The target was a DUF3906 domain-containing protein from Bacillales, or possibly one domain of it. Its binding site covered a helix, the loop that follows it and a neighbouring strand.

Here is the target: MQRFLFEYEIISSGISREHSIVAKDEADAKNVAVERIADMEFTDVEDIKLGRLVKAIELKDTYYECEGCT

And here is our starting binder, a nanobody: QVQLVESGGGLVQAGDSLRLSCAASGRTDSLHVLGWFRQAPGKERERVASIFWEDGETDYADSVKGRFTISRDNAKRTLYLQMNTLKPEDTAVYYCAASDYEGTRYWGQGTQVTVSS

Modelled complex:
Amino acid sequence: MQRFLFEYEIISSGISREHSIVAKDEADAKNVAVERIADMEFTDVEDIKLGRLVKAIELKDTYYECEGCT
Amino acid sequence: QVQLVESGGGLVQAGDSLRLSCAASGRTDSLHVLGWFRQAPGKERERVASIFWEDGETDYADSVKGRFTISRDNAKRTLYLQMNTLKPEDTAVYYCAASDYEGTRYWGQGTQVTVSS
Repeated sequence: MQRFLFEYEIISSGISREHSIVAKDEADAKNVAVERIADMEFTDVEDIKLGRLVKAIELKDTYYECEGCT
Repeated sequence: QVQLVESGGGLVQAGDSLRLSCAASGRTDSLHVLGWFRQAPGKERERVASIFWEDGETDYADSVKGRFTISRDNAKRTLYLQMNTLKPEDTAVYYCAASDYEGTRYWGQGTQVTVSS
């Protein structure tokens, strides 16, 4: 599993931002990125323009940051 | 059918901290993404922060990054927004929001946050 950081644009507002997607490879990350970003932004998938891959980081295990984790 | 109820708003001074709570009830097992939005008078509602319910991944608007922290308590079905280093421009009605896996969106009634200089 890796963490892929993508640029994206919110078409309606013209704002550009970055978000990371956890996936097994870049192709899988691209396949799910727009839908996950749209969910996160509370907008439609048509409002999200996915940009370039900024970086990828290998995750040794499937660790998640969570509220209240020690 | 999900109901969201915000609490914790109030009047504070610049530099203060405030914590908002959002209690979720109903069919909360279908929730996918939760978030906080805000709307100042005469402005469009804007997203402040989001959290994915299952894995706890978070995202923040640039204007609040480093000052606000979204979090959740799965056992209590409660969403939080910790707001630190508040500024007058943070003055707004803050809304709790949720989206389920079917794409249905739910909104609270809002809680007023006022930051005086």

Every structure and binding outcome here came from a model's prediction, and none was measured in an experiment. Residues are numbered sequentially along each chain, without an antibody scheme.

At the start, the target's Phe42 lay against binder residues Val33, Phe37, Ala97, Ser99 and Arg105, while its Met40 met the binder's CDR2 loop. Around this hydrophobic pair, the target offered charges: acidic Asp39 and Glu41, and basic Arg17 and Arg36.

## Design 1: A stretch of CDR3

S99R + D100E + Y101R + E102Q improved predicted binding. Of the old residues, only Ser99 had made steady contact, against target Phe42. Arg99 kept that packing, formed a salt bridge with target Asp39, and hydrogen-bonded to the target backbone at Ala38 and Thr43. Gln102 added hydrogen bonds to target Asp39 and the Glu35 backbone, while Glu100 and Arg101 only grazed the surface. Long hydrogen-bond donors plausibly suited this acidic patch. All four replacements went forward in the new parent, our running best.

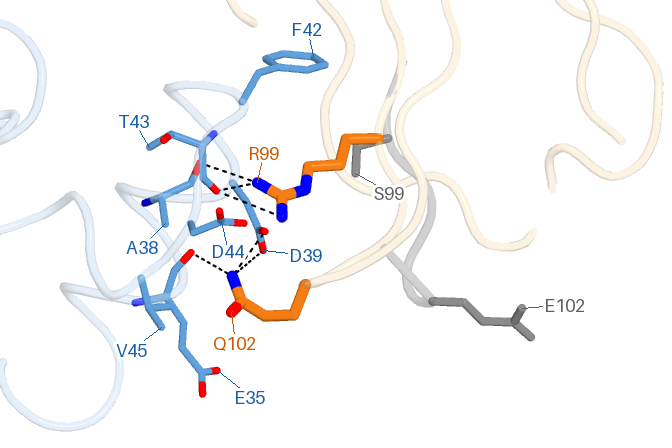
S99R + E102Q near target Glu35, Asp39 and Phe42, with old side chains gray, new ones orange and target residues blue. Each close-up shows one of several predicted models, with close polar atoms joined by dashes; the text counts only contacts that most of the models share.

## Design 2: Positions 59 and 98

D59S + A98H left predicted binding essentially unchanged. Ser59 packed against target Met40 as aspartate had, without placing a negative charge near target Glu41. His98, like alanine, merely brushed target Phe42. Any relief of repulsion brought no net gain, so the parent stayed.

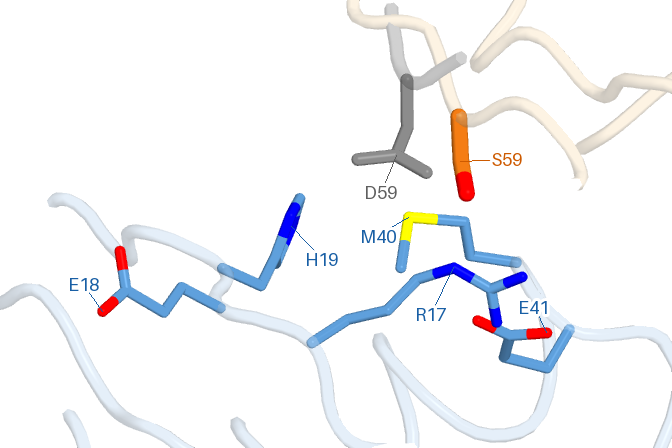
D59S beside target Arg17, Met40 and Glu41.

## Design 3: Positions 35 and 50

G35A + S50M ranked worse than the parent. Ala35 made fuller contact with target Phe42 than glycine had. Met50 still touched target Met40 but gave up serine's hydrogen bond to its backbone, and binder Arg47 and Asp59 lost packing contacts. The combined bulk may have crowded the interface.

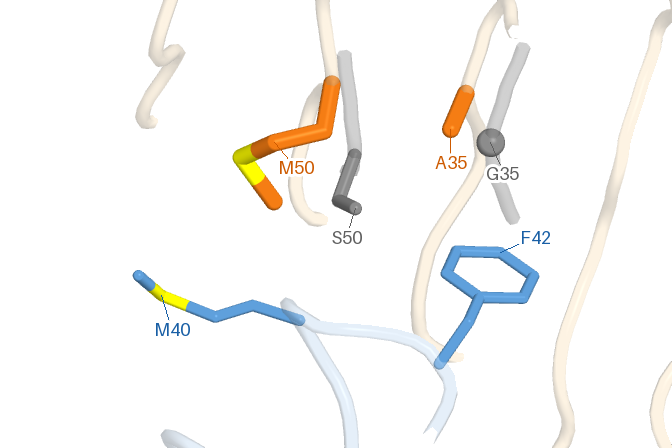
G35A + S50M beside target Met40 and Phe42.

## Design 4: Positions 33 and 57

With V33W + E57S, predicted affinity was much lower. Trp33 met the same target residues as valine, Asp39, Met40 and Phe42, but the binder shifted, perhaps to accommodate the large ring. Ser57 could hydrogen-bond to target Arg36, but lacked the charge for Glu57's salt bridges to target Arg3 and Arg36.

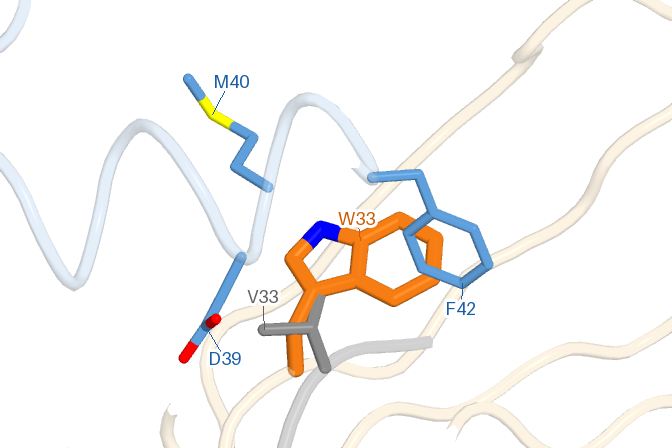
V33W among target Asp39, Met40 and Phe42.

## Design 5: Across the three loops

V33I + D59E + R99V + R105W made binding far less likely, by the model, which could not place the binder with confidence. The first two replacements were chemically conservative. The others removed arginines that had paired with target Asp39 and Asp44, a plausible cause, though there were no reliable new contacts to inspect.

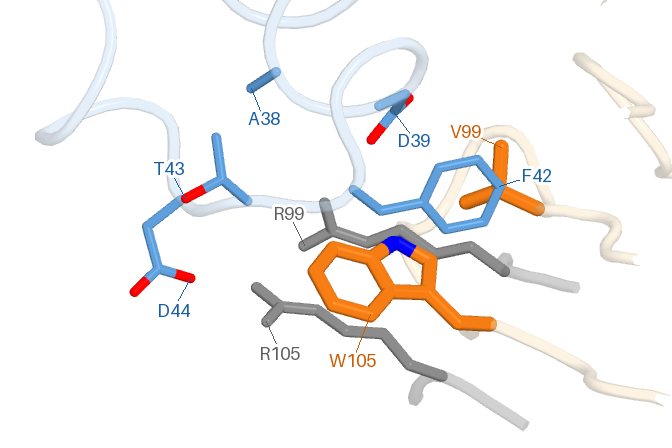
R99V + R105W with target Asp39, Phe42 and Asp44.

## Design 6: Polar and charged positions

Predicted binding was sharply reduced by H32N + D55S + R99E + Q102E. Asn32 hydrogen-bonded to target Asp39, but Glu99 now put a negative charge beside that same acid, where arginine had formed a salt bridge. Glu102 lost glutamine's contacts with the helix, and Ser55 lost the bridge to target Arg36. Poorer charge matching probably contributed.

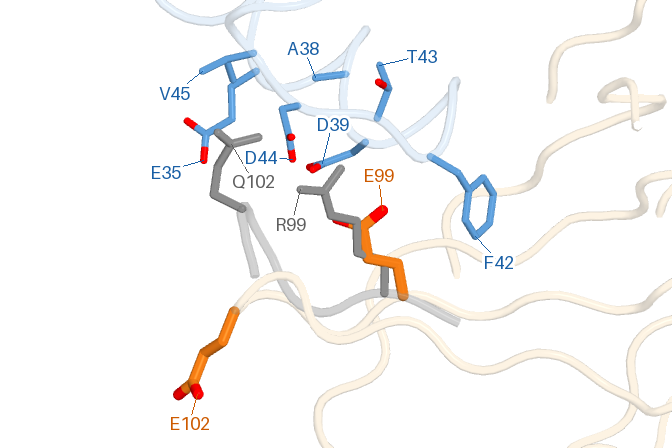
R99E + Q102E near target Glu35, Asp39 and Phe42.

## Design 7: Positions 52 and 105

F52I + R105Q lowered predicted affinity. Ile52 still lay against target Arg36 and Met40. Gln105 stayed on target Phe42, but lost arginine's hydrogen bond to that residue's backbone and its salt bridge to target Asp44. The binder also moved, suggesting that the remaining packing could not hold it in the same place.

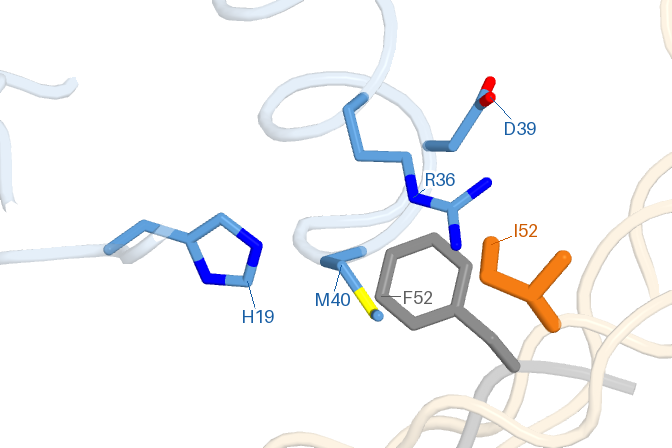
F52I beside target His19, Arg36 and Met40.

## Design 8: The acids of CDR2

The design carrying D55R + E57D ranked worse. Asp55 had paired with target Arg36, and Arg55 instead set positive against positive. Asp57 kept glutamate's charge but, one carbon shorter, no longer bridged to target Arg3 or Arg36. Both the sign of a charge and its reach may have mattered.

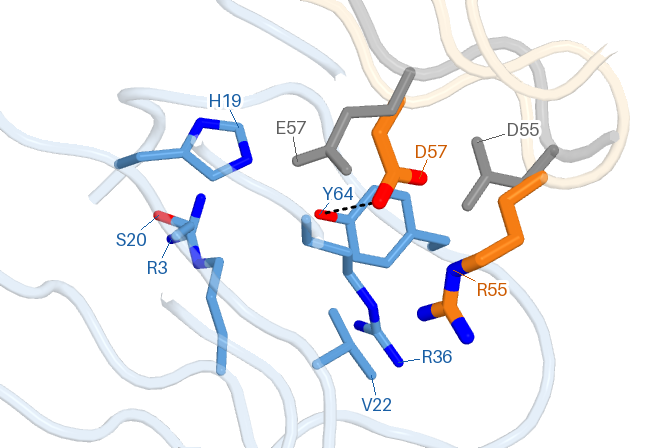
D55R + E57D near target Arg3, Arg36 and Tyr64.

## Design 9: Positions 50 and 54

With S50M + E54D, predicted affinity was higher. Met50 traded serine's hydrogen bond for packing that spanned target Met40 and Phe42. Asp54 formed a salt bridge with target Arg36, where Glu54 had made no steady contact, although binder Glu57 let go of that arginine.

Recall that S50M had ranked worse alongside G35A. Its partner evidently mattered, which is why we can't judge a replacement from one combination. This design became the parent.

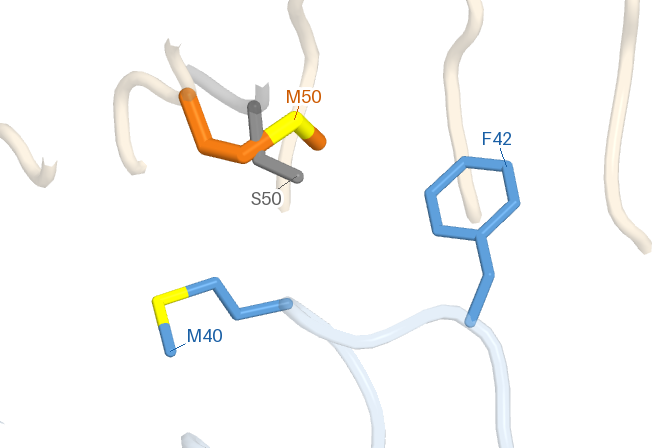
S50M beside target Met40 and Phe42.

## Design 10: The ends of CDR3

A97S + Y106P greatly reduced predicted binding. Ala97 had packed against target Phe42, whereas serine hardly reached it, and Pro106 lost tyrosine's faint contact with the same ring. The binder shifted. A hydroxyl may have suited this hydrophobic spot poorly, or proline may have distorted the loop.

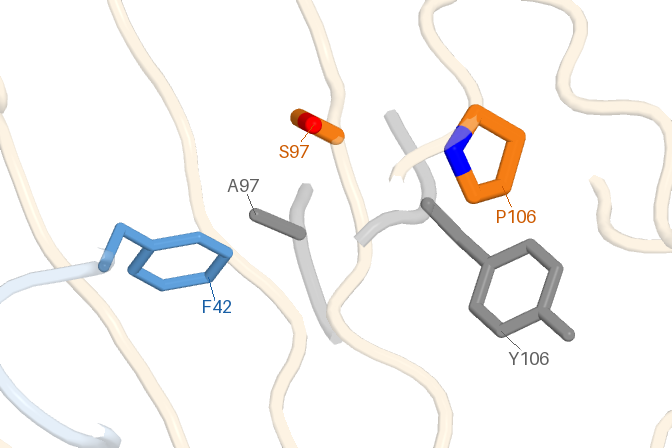
A97S + Y106P around target Phe42.

## Design 11: Positions 28 and 52

T28E + F52Y ranked better than the parent. Position 28 made no steady contact before or after. Tyr52 kept phenylalanine's packing against target His19 and Arg36, though not Met40, and added hydrogen bonds to His19 and the Arg36 backbone. The new hydroxyl seemed the likelier explanation, although it was not tested alone. Both replacements were carried into the new parent.

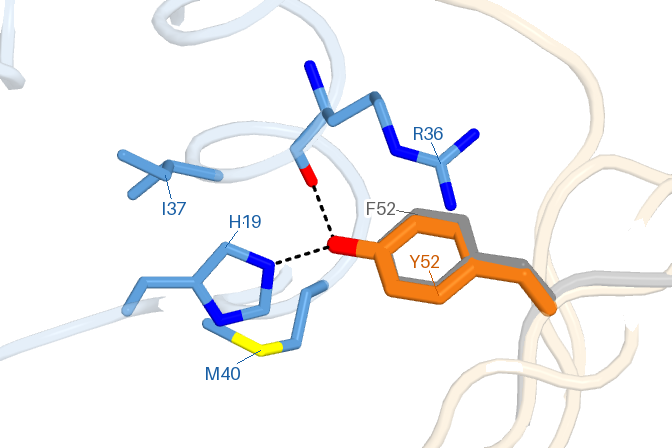
F52Y beside target His19, Arg36 and Met40.

## Design 12: Positions 52, 58, 100 and 105

Y52I + T58P + E100N + R105Y ranked far worse, and no reliable complex emerged. Thr58 and Glu100 had made little contact, but Tyr52 had hydrogen-bonded to target His19, and Arg105 had paired with target Asp44. Neither isoleucine nor tyrosine could reproduce those respective interactions, which may explain the drop.

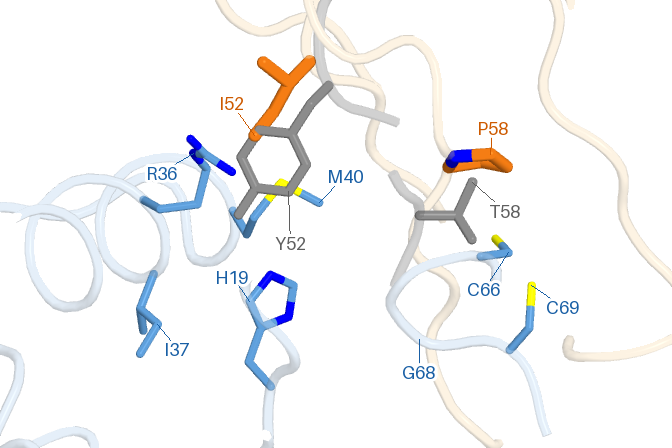
Y52I + T58P with target His19, Arg36, Met40 and Cys66.

## Design 13: Positions 50, 97, 99 and 101

For M50W + A97I + R99Q + R101N, predicted affinity was far lower. The binder took a different pose. Trp50 left target Met40 and Phe42, both now contacted by Ile97. Gln99 and Asn101 reached toward target His19, Val22 and Arg36, and the arginines' bridges to target Asp39 and Glu35 were gone. Added bulk and lost charge may together have disfavored the original fit.

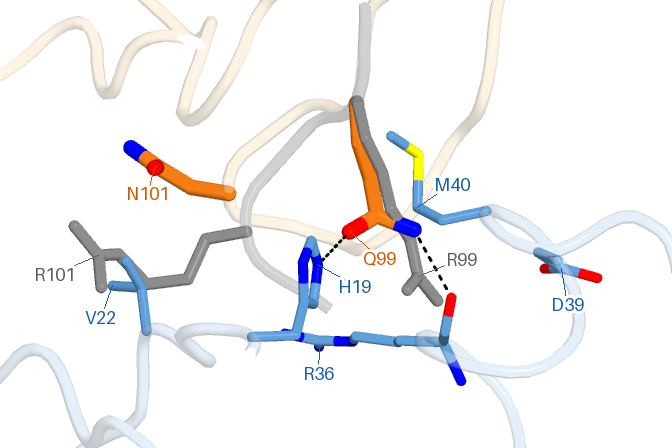
R99Q + R101N near target His19, Arg36 and Asp39, with the parent overlaid on this design's pose.

## Design 14: Positions 52 and 55

Y52Q + D55Y gave a design much less likely to bind, by the model. Gln52 only skimmed target Arg36 and Met40, without tyrosine's hydrogen bonds. Tyr55 exchanged the salt bridge to target Arg36 for packing against target Val22. The pose shifted and binder Asp54 lost its bridge too, so CDR2 appeared to have largely released that arginine.

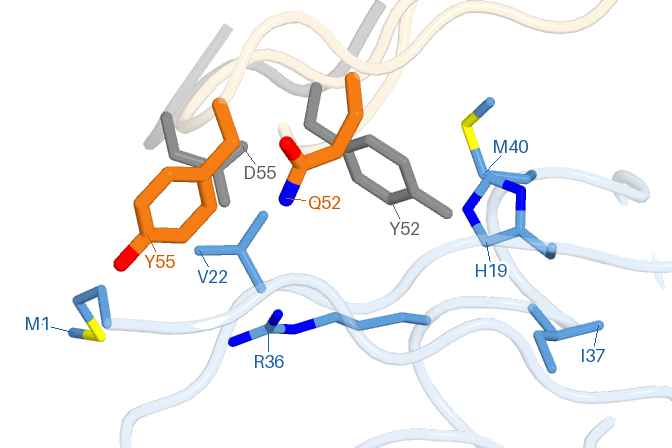
Y52Q + D55Y near target His19, Val22 and Arg36.

## Design 15: Positions 52, 97, 99 and 102

After Y52W + A97L + R99F + Q102Y, predicted binding was strongly reduced, and the binder's placement became uncertain. In the parent, Arg99 and Gln102 had made polar contacts with target Asp39, and little Ala97 had sat against target Phe42. Bulky, largely hydrophobic replacements probably matched neither the charge nor the available space.

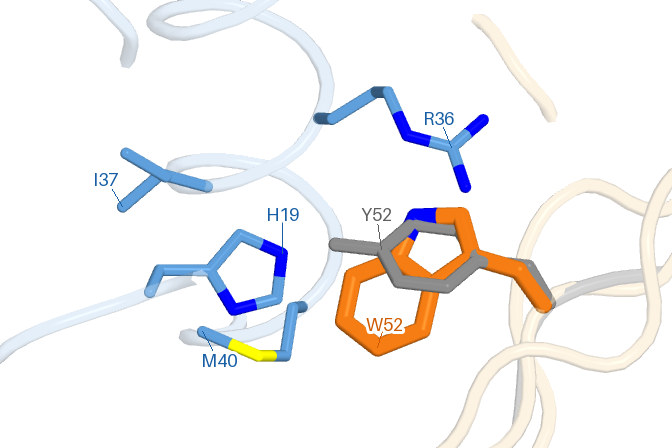
Y52W near target His19, Arg36 and Met40, overlaid on the parent's pose.

## Design 16: Positions 52 and 102

Y52I + Q102H ranked far below the parent. Ile52 packed against target Arg36 and Met40 but could not supply tyrosine's hydrogen bonds. His102 stayed against target Glu35 while losing glutamine's bonds to target Asp39, and the binder shifted. Packing apparently did not compensate for the missing polar contacts.

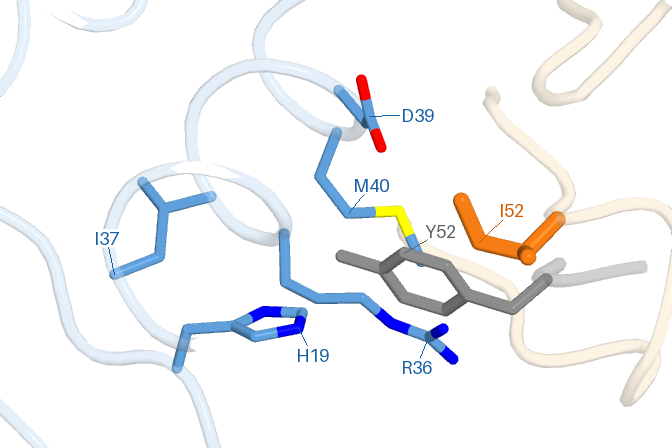
Y52I beside target His19, Arg36 and Met40.

## Design 17: Positions 50, 97, 101 and 105

M50Y + A97T + R101E + R105G lowered predicted affinity steeply, leaving no trustworthy pose. Reasoning from the parent, Glu101 reversed a charge that had paired with target Glu35, and Gly105 removed the side chain that reached target Phe42 and Asp44. The larger residues at 50 and 97 may also have crowded target Phe42.

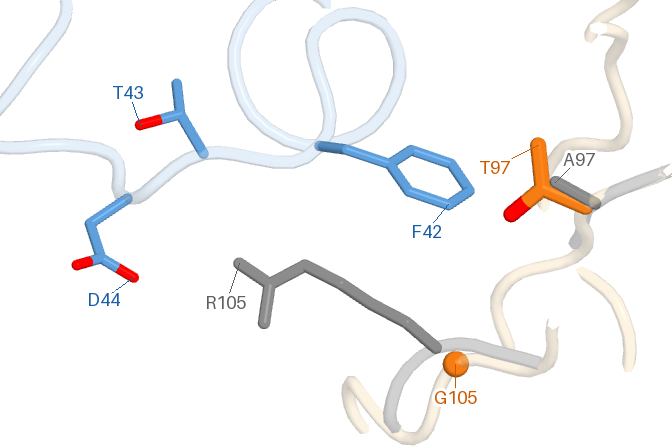
A97T + R105G near target Phe42, Thr43 and Asp44, overlaid on the parent's pose.

## Design 18: Positions 55 and 59

Predicted binding with D55P + D59V was greatly reduced. Pro55 lost aspartate's salt bridge to target Arg36, and neighbouring Asp54 lost its own. Val59 kept contact with target Met40 but no longer packed against or hydrogen-bonded to target His19. This edge of the site seemed to favor polar partners, though proline may also have altered the loop.

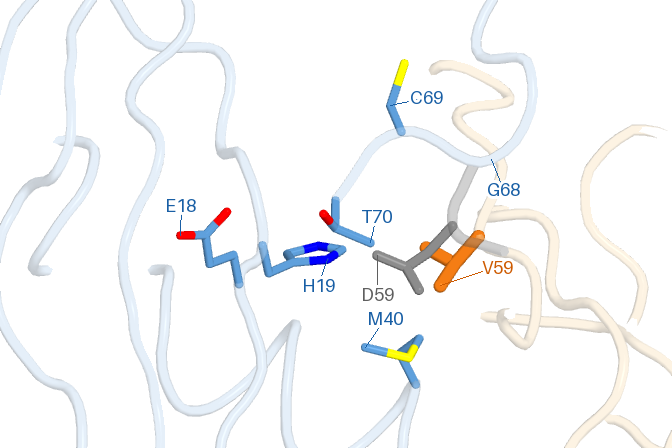
D59V beside target Glu18, His19 and Met40.

## Design 19: Positions 98 and 105

A98V + R105Y ranked much worse. Position 98 remained at the fringe of target Phe42. Tyr105 preserved arginine's packing and backbone hydrogen bond there, but not its salt bridge to target Asp44. The missing charge was a plausible cause, although Val98 came with it and other contacts disappeared, including binder Asp54's bridge to target Arg36.

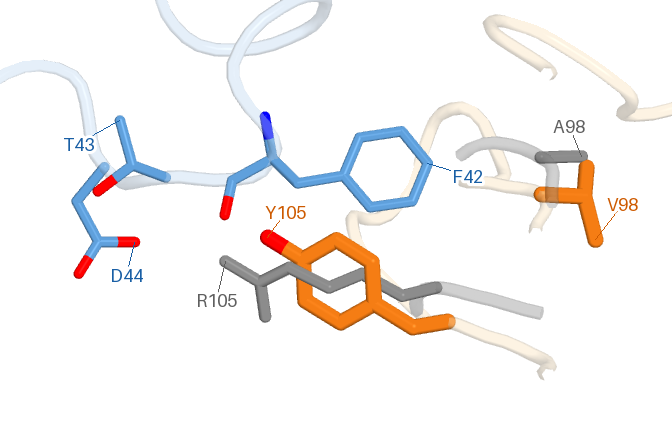
A98V + R105Y near target Phe42, Thr43 and Asp44.

## What the predictions favored

The best design overall was design 11: QVQLVESGGGLVQAGDSLRLSCAASGREDSLHVLGWFRQAPGKERERVAMIYWDDGETDYADSVKGRFTISRDNAKRTLYLQMNTLKPEDTAVYYCAARERQGTRYWGQGTQVTVSS

It carried T28E + S50M + F52Y + E54D + S99R + D100E + Y101R + E102Q, ranked far better than the start, and had a confidently predicted interface.

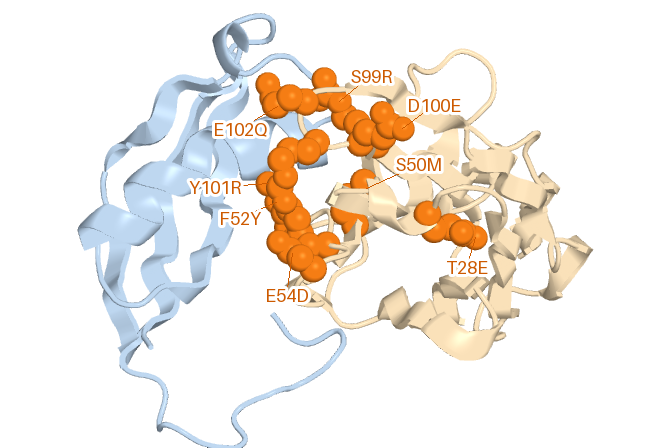
The final complex, with the target pale blue, the binder pale orange and side chains that differ from the start as orange spheres.

So what did this target want? Replacements always came in groups, so the lessons for single positions are inferences. At the center, the predictions favored a hydrophobic surface for target Met40 and Phe42, built from binder Val33, Phe37, Met50, Ala97 and Trp107, with Arg47 alongside pairing with target Glu41.

Toward the target's acidic Glu35, Asp39 and Asp44, they favored positive charges and hydrogen-bond donors in CDR3: Arg99, Arg101, Gln102 and Arg105. Toward the target's Arg3, His19 and Arg36, they favored CDR2 acids at 54, 55, 57 and 59, and a tyrosine at 52 that could both pack and hydrogen-bond.

The predictions argued against extra bulk at binder positions 33 and 97, prolines in these loops, losing the ring at 52, and removing or reversing paired charges. The designs they favored covered the target's hydrophobic center while matching the charges on both sides of it.